The target was the large ribosomal subunit protein eL24, with this sequence: MEKRKCSFCGVAIEQGTGKLYARKDGTVFYFCSSKCQRNLNLGRIPRKVRWTEAGRKARGKAAK

The starting antibody Fv, numbered sequentially along its heavy chain (HC) and light chain (LC), was: VH: EVKLVESGGGLVKPGGSLKLSCAASGFSVDDYIMSWVRQTADKRLEWVASIGMFGGLIYSGSVKGRFTISRDIARNILYLQMSSLRSEDTAMYYCARGSDLDGYFEHWGQGTLVTVSS VL: DVVVTQTPLSLPVSLGDQASISCRSSEVDDDSDEYTDVEWYLQKPGQSPKLLIYKSSDRFPGVPDRFSGSGSGTDFTLKISRVEAEDLGVYYCFDNLYGSWKFGGGTKLEIK

Predicted structure:
Amino acid sequence: MEKRKCSFCGVAIEQGTGKLYARKDGTVFYFCSSKCQRNLNLGRIPRKVRWTEAGRKARGKAAK
Amino acid sequence: EVKLVESGGGLVKPGGSLKLSCAASGFSVDDYIMSWVRQTADKRLEWVASIGMFGGLIYSGSVKGRFTISRDIARNILYLQMSSLRSEDTAMYYCARGSDLDGYFEHWGQGTLVTVSS
Amino acid sequence: DVVVTQTPLSLPVSLGDQASISCRSSEVDDDSDEYTDVEWYLQKPGQSPKLLIYKSSDRFPGVPDRFSGSGSGTDFTLKISRVEAEDLGVYYCFDNLYGSWKFGGGTKLEIK
């Protein structure tokens, strides 16, 4: 089975762990933790958050 | 086609209550962050409240404790229960749908007018 | 409290002019775990607002390429390279920093 990444923070999720949620249009979300699900549920955007994979990438590795 | 239709606005006295509805079509209301945004007569826009995909509730400081956002997933309707209304709550109230991960107000309804006046 | 300031409040133009609208947020928060960016909305006369720009610079699908957004930190700009009649209305920036969620006061783009 392919490794899946958390839809909020981008951390790899072991097969058979984490939470999976499907929207009615077929889009699938994976969460490594309740923290990440809660952040998405509150309307936070991953690329704006400093500690996510998307946030680090959006800043062009400025975190050196 | 995404469509949002607000209703329930009207004239109400200070201290009164009113419940707004937003009928949604073309998507399910629990698949996106849904919001109420209001526009006062001077054309200023103010975010009011949002409900997340999994039911997380968020309120602006100006309405917290007085307004309740909710939804009926089976009927695909977003609600705003307004209580303890004040004259500064007078505005056009818009329902708005967010995007997946990149924006908060991709689609807007036509609005419903709430007037709070003695 | 975050304050979002748009300038100018009114921008009279002739058709075909360039137009530039500024949006400034009062907060660059080193303690925040988020970076600020803005969305831009246009409300044409008699209509609801519509999303033009998100991520400070990305055009929403269907938005003409004469619209461009730029900026970072606390200072953001929307430019219109050649104003057309359908561009008239009120432009709003929205600071989407979590917990702040403030609109600017609006800029009315109107004919001289």

All structures and binding outcomes described here were computed rather than measured.

The first mutant changed L to F at LC position 97, in CDR-L3, where the leucine only grazed target K48. Predicted affinity was about the same. The phenylalanine made equally little contact, and the starting sequence remained the working design.

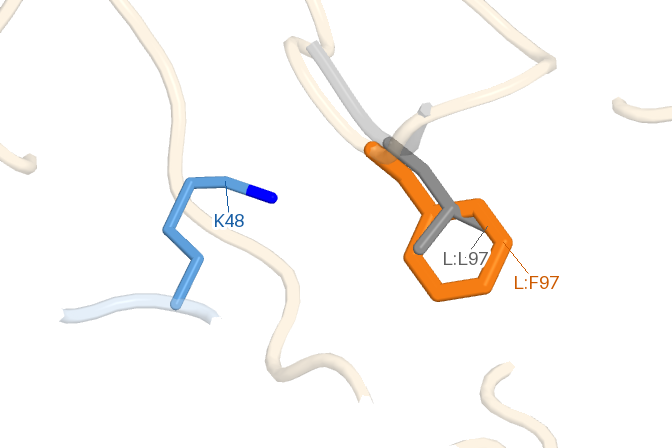
L to F at LC position 97 is shown near target K48, with the old side chain gray, the new one orange and the target residue blue. Here and below, any dashes link polar atoms that lie close in one sampled model; the text follows the consensus of the predictions, so the two can differ.

Next came S to I at LC position 32, in CDR-L1, where the serine's backbone hydrogen-bonded to target R50. The mutation was computed to be roughly neutral and was not kept. The isoleucine merely brushed R50, which suggested that the lost bond had contributed little.

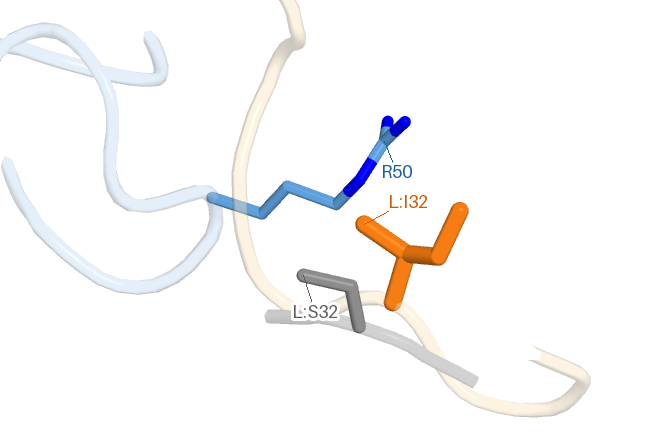
S to I at LC position 32 is shown beside target R50.

In CDR-L3, N to A at LC position 96 replaced a residue that lay against target K48 and hydrogen-bonded to it through both side chain and backbone. This was predicted to strengthen binding, and the mutant became the working design. Alanine kept only the backbone bond. Elsewhere, LC W101 settled against target G43 and a like-charge encounter between LC K55 and target R47 disappeared, although target K48 lost a salt bridge with LC E34 and a hydrogen bond with LC Y35. The smaller side chain may have let the surrounding loops sit more comfortably.

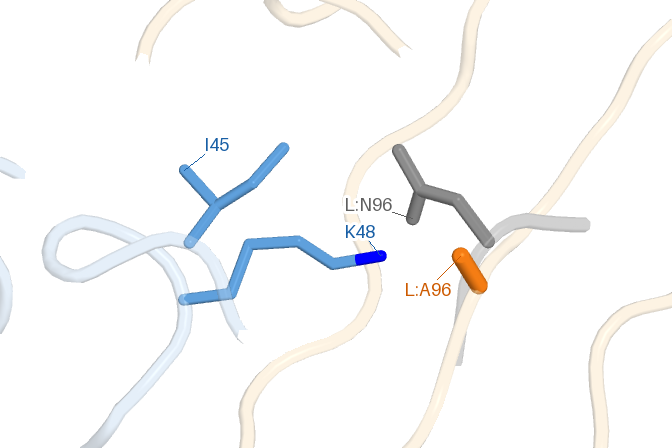
N to A at LC position 96 is shown with target I45 and K48.

The next mutant combined G to K at HC position 55, L to Y at HC position 101 and D to K at LC position 33. The glycine's backbone had bonded to target N41, and the leucine had contacted target P46 and R47. The aspartate had formed a salt bridge with target R44 and hydrogen bonds with target R50 and W51. Predicted affinity was far lower, and the mutant was dropped. No reliable bound structure emerged. Adding lysines against so basic a target, especially in place of an arginine's partner, was a plausible cause, but the mutations could not be separated.

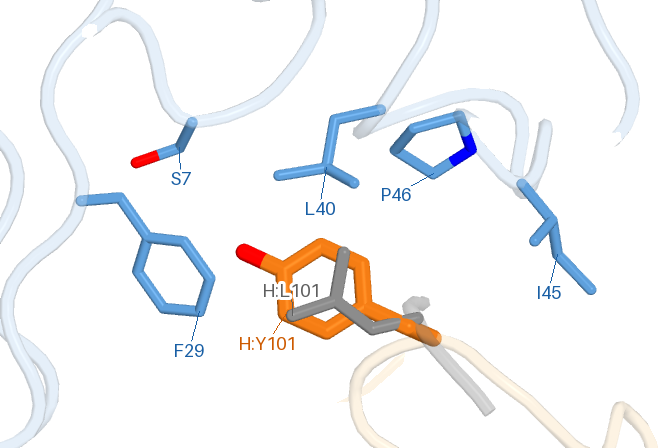
L to Y at HC position 101 is shown among target S7, F29, L40, I45 and P46.

Three HC mutations followed together: G to A at position 56, I to Q at position 58 and Y to G at position 104. In CDR-H2, the glycine's backbone had bonded to target N41 and the isoleucine had rested on target L42. In CDR-H3, the tyrosine had bonded to the backbone of target G43 and touched target I45. The combination was computed to be favorable and was carried forward. Alanine kept the backbone bond and added packing against N41 and L42, while glutamine stayed on L42 and hydrogen-bonded to its backbone. The new glycine made no lasting contact. A closer CDR-H2 fit may have outweighed the loss of the tyrosine, though no single mutation could be credited.

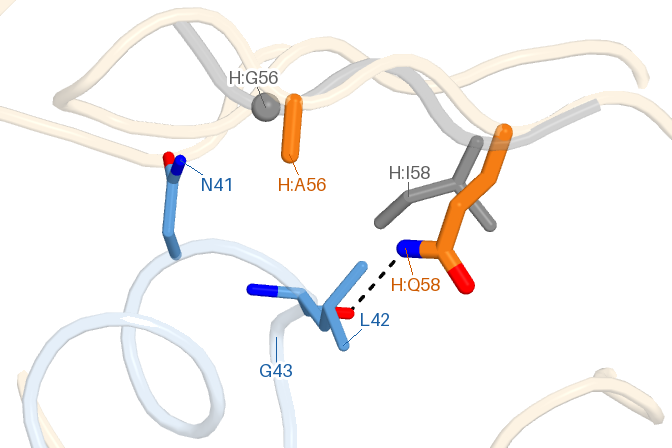
G to A at HC position 56 and I to Q at HC position 58 are shown with target N41, L42 and G43.

Then came S to R at HC position 28, L to M at HC position 101 and D to R at LC position 95. On the target, the serine had touched K24, the leucine had packed against L40 and P46, and the aspartate had paired with K48. This mutant was expected to be a much weaker binder and was set aside. The K48 salt bridge vanished, HC R28 scarcely reached K24, and the methionine only skimmed target I45 and R47. Placing arginines near target lysines probably hurt, as may the poorer hydrophobic fit.

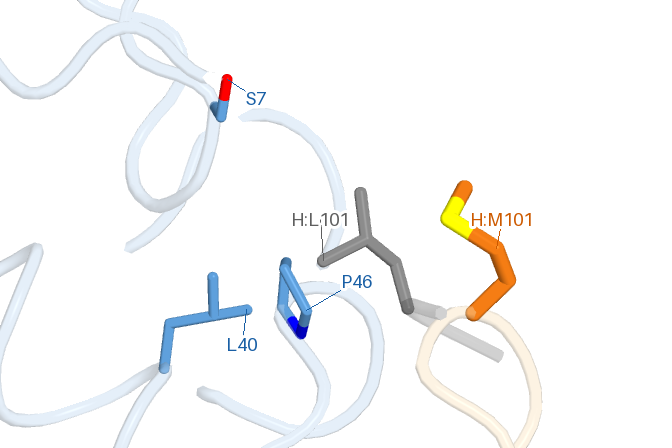
L to M at HC position 101 is shown with target S7, L40 and P46.

On the LC, D to E at position 33 was joined by Y to S at position 35 and K to R at position 55. The aspartate had held target R44, R50 and W51. The tyrosine had lain against target K48, R50 and R59, with a backbone bond to K48, and the lysine had touched target R47. The set was predicted to weaken binding, so the working design stood. Glutamate kept the R44 salt bridge but lost R50 and W51, serine hardly met K48, and arginine still touched R47. Neighboring LC E34 lost packing too. Preserving charge was apparently not enough to preserve the fit of CDR-L1.

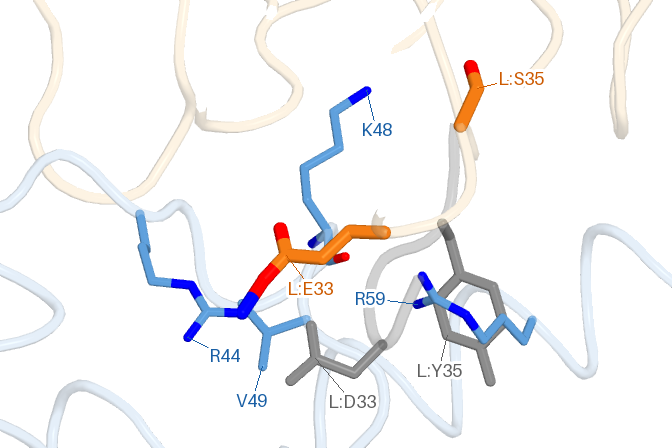
D to E at LC position 33 and Y to S at LC position 35 are shown with target R44, K48, V49 and R59, with the old binder laid onto the new pose.

Another mutant carried G to R at HC position 55, D to N at HC position 102 and D to S at LC position 37. The glycine had bonded to target N41, both aspartates had formed salt bridges with target R47, and LC D37 had also paired with target K48. It was computed to be strongly unfavorable and was discarded. The complex could not be modelled with confidence. Removing acidic partners from a basic patch while adding positive charge was a likely explanation, although losing the glycine could also have mattered.

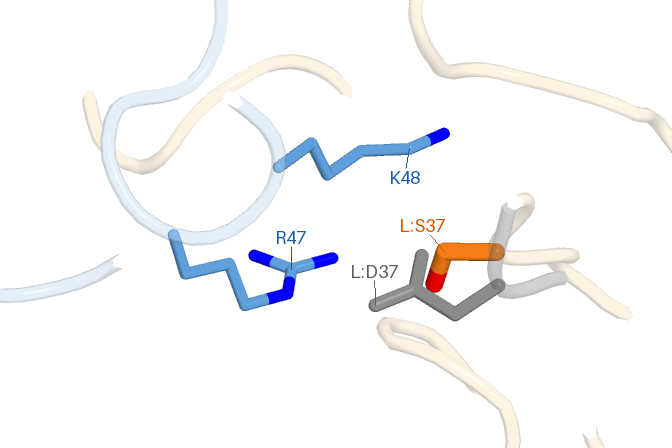
D to S at LC position 37 is shown with target R47 and K48, with the mutant laid onto the earlier design's pose.

In CDR-H1, I to F at HC position 33 replaced a side chain that only just reached target G43. Predicted affinity was higher, and this became the working design. The phenylalanine packed against both target L42 and G43. Because the mutation came alone, the gain belonged to it, probably because the larger ring filled space that isoleucine had left open.

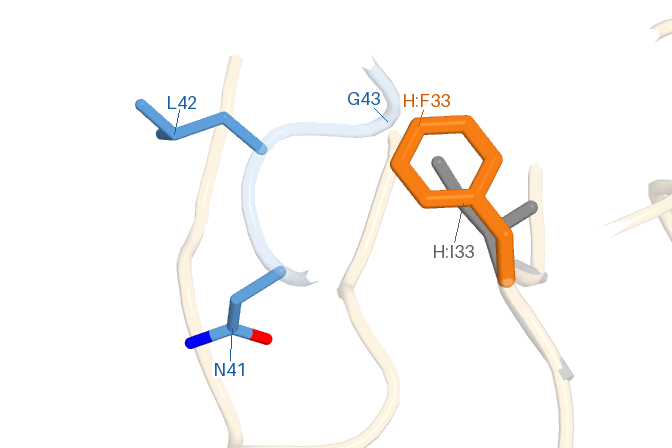
I to F at HC position 33 is shown with target N41, L42 and G43.

The following mutant brought together D to E at HC position 31, F to I at HC position 105 and W to R at LC position 101. The aspartate had hydrogen-bonded to target Y21, R23 and K24, the phenylalanine had made no persistent contact, and the tryptophan had lightly touched target L42 and G43. It was expected to be a stronger binder, and all three mutations were kept. Arginine bonded to the backbone of L42, glutamate retained R23 and K24 but lost Y21, and isoleucine stayed off the target. Target K24 also traded a salt bridge with HC D30 for a hydrogen bond with HC S28. The new bond to L42 may have helped, but these mixed changes did not single out a cause.

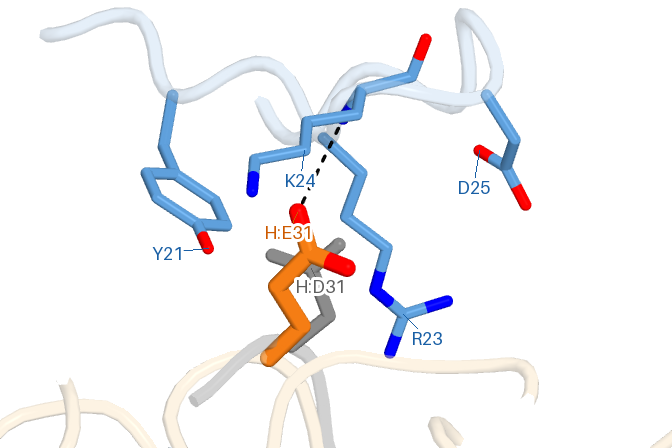
D to E at HC position 31 is shown with target Y21, R23, K24 and D25.

Back in CDR-L1, Y to F at LC position 35 removed the hydroxyl from a ring lying against target K48, R50, G55 and R59. Predicted binding was essentially unchanged, and tyrosine stayed. Phenylalanine preserved that packing and the backbone bond to K48, and also touched target R47 and A58. The hydroxyl therefore seemed dispensable.

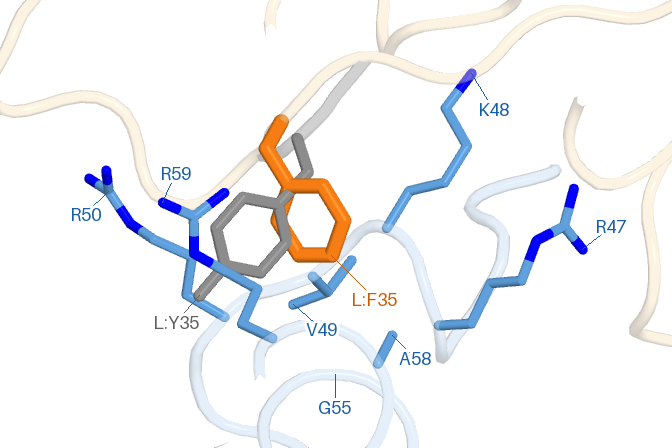
Y to F at LC position 35 is shown with target R47, K48, V49, R50, G55, A58 and R59.

Next were Y to L at HC position 32, S to R at LC position 32 and A to G at LC position 96. The tyrosine had rested on target R23, while the serine and alanine backbones had bonded to target R50 and K48, respectively. Together they were predicted to weaken binding greatly, and none was retained. The binding arrangement was too uncertain to read contacts from. Lost aromatic packing, repulsion near R50 and a more flexible CDR-L3 were all possible contributors.

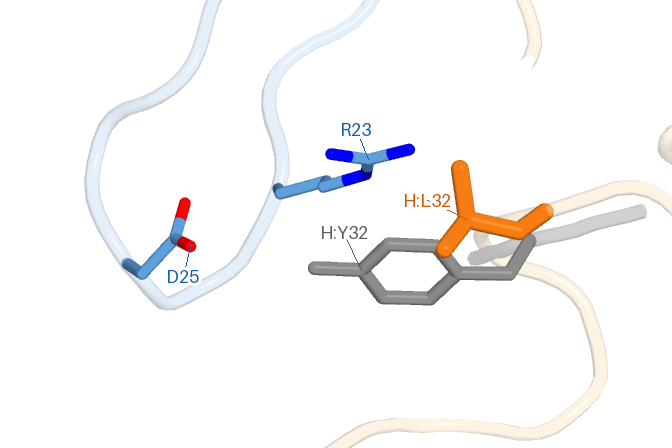
Y to L at HC position 32 is shown with target R23 and D25, with the mutant laid onto the earlier design's pose.

F to A at LC position 60 altered a CDR-L2 residue with no stable hold on the target. The mutation was computed to make little difference and was not adopted. Alanine made no regular contact either, as suited a position outside the interface.

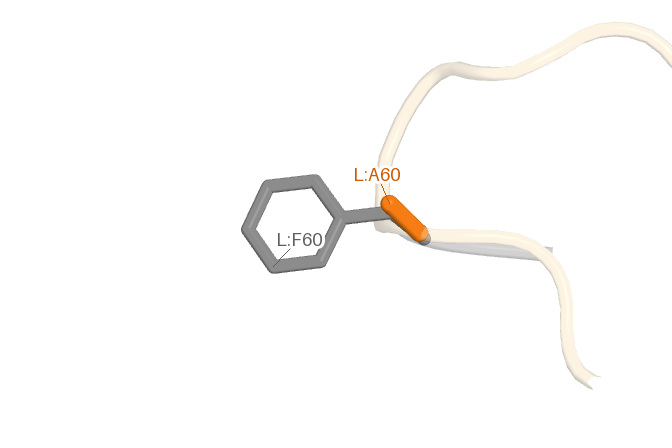
F to A at LC position 60 is shown with no target residue close enough to draw.

Y to L at LC position 35 then replaced the ring that lay along target K48, R50, G55 and R59. Predicted affinity stayed about level, and the working design was unchanged. Leucine kept those contacts and the backbone bond to K48. Taken with the phenylalanine result, this suggested that nonpolar bulk sufficed here, with or without a ring.

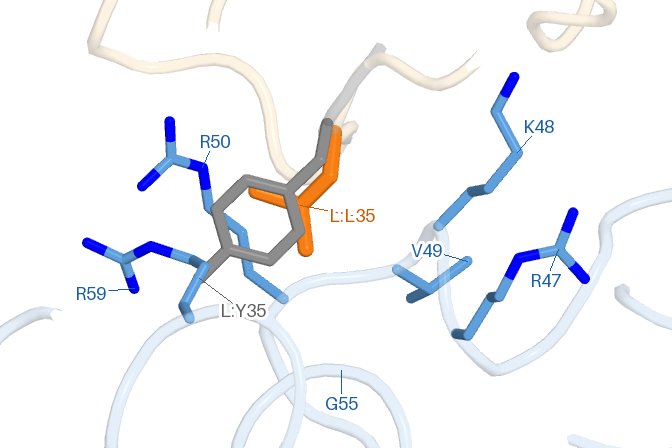
Y to L at LC position 35 is shown with target R47, K48, V49, R50, G55 and R59.

A further mutant combined G to Y at HC position 52, G to S at HC position 55 and E to L at LC position 34. The first glycine had brushed target N41, the second had bonded to it, and the glutamate had formed a salt bridge with target R44. It was expected to be a far weaker binder and was not kept. No dependable placement on the target was found. Crowding in CDR-H2, the lost charge pair or both may have been responsible.

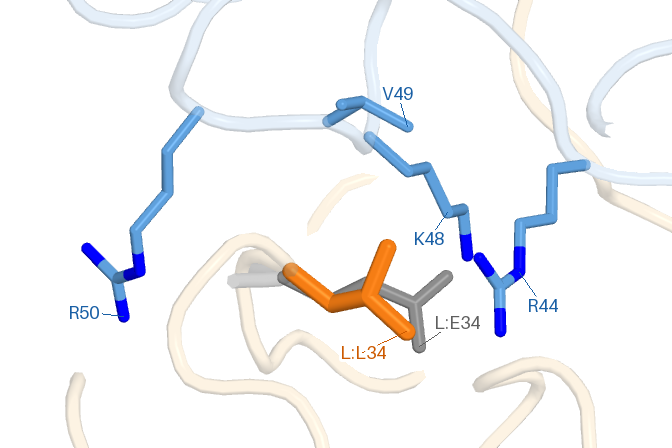
E to L at LC position 34 is shown with target R44, K48, V49 and R50.

The best design overall thus carried E31, F33, A56, Q58, G104 and I105 on the HC, with A96 and R101 on the LC. Its predicted affinity was far higher than at the start, and its interface was modelled with confidence. Its sequence was: VH: EVKLVESGGGLVKPGGSLKLSCAASGFSVDEYFMSWVRQTADKRLEWVASIGMFGALQYSGSVKGRFTISRDIARNILYLQMSSLRSEDTAMYYCARGSDLDGGIEHWGQGTLVTVSS VL: DVVVTQTPLSLPVSLGDQASISCRSSEVDDDSDEYTDVEWYLQKPGQSPKLLIYKSSDRFPGVPDRFSGSGSGTDFTLKISRVEAEDLGVYYCFDALYGSRKFGGGTKLEIK

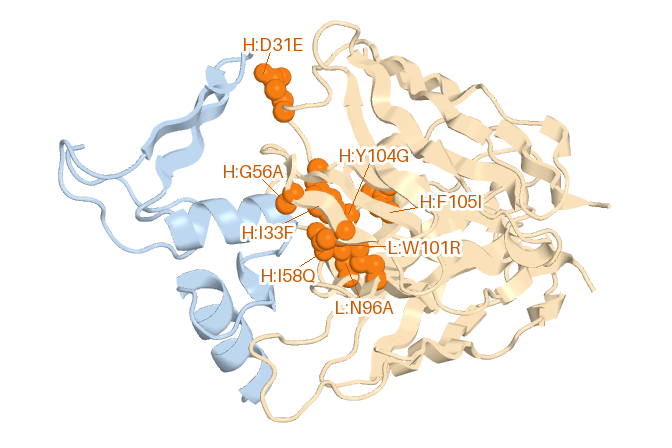
The whole final complex is shown with the target pale blue, the binder pale orange and the side chains that differ from the start as orange spheres.

So what did this target want from a binder? The predictions favored acidic side chains facing its basic residues: LC D33 and E34 at target R44, LC D37 at target R47 and K48, LC D95 at target K48, and HC D100 at target R23. Along target N41, L42 and G43, they favored close packing and hydrogen bonds, with an aromatic ring at HC position 33 and, as parts of combined mutations, small HC A56 and the donors HC Q58 and LC R101. Hydrophobic HC M53, F54 and L101 covered the patch around target Y21, F29 and P46. LC position 96 did better with alanine than asparagine, and LC position 35 accepted tyrosine, phenylalanine or leucine.

The predictions disfavored combinations that removed those acidic partners or added positive charge beside target lysines and arginines. Every mutant that replaced HC G55 also had much lower predicted affinity, but each lost an acidic residue too, so keeping that glycine was a precaution rather than a demonstrated requirement.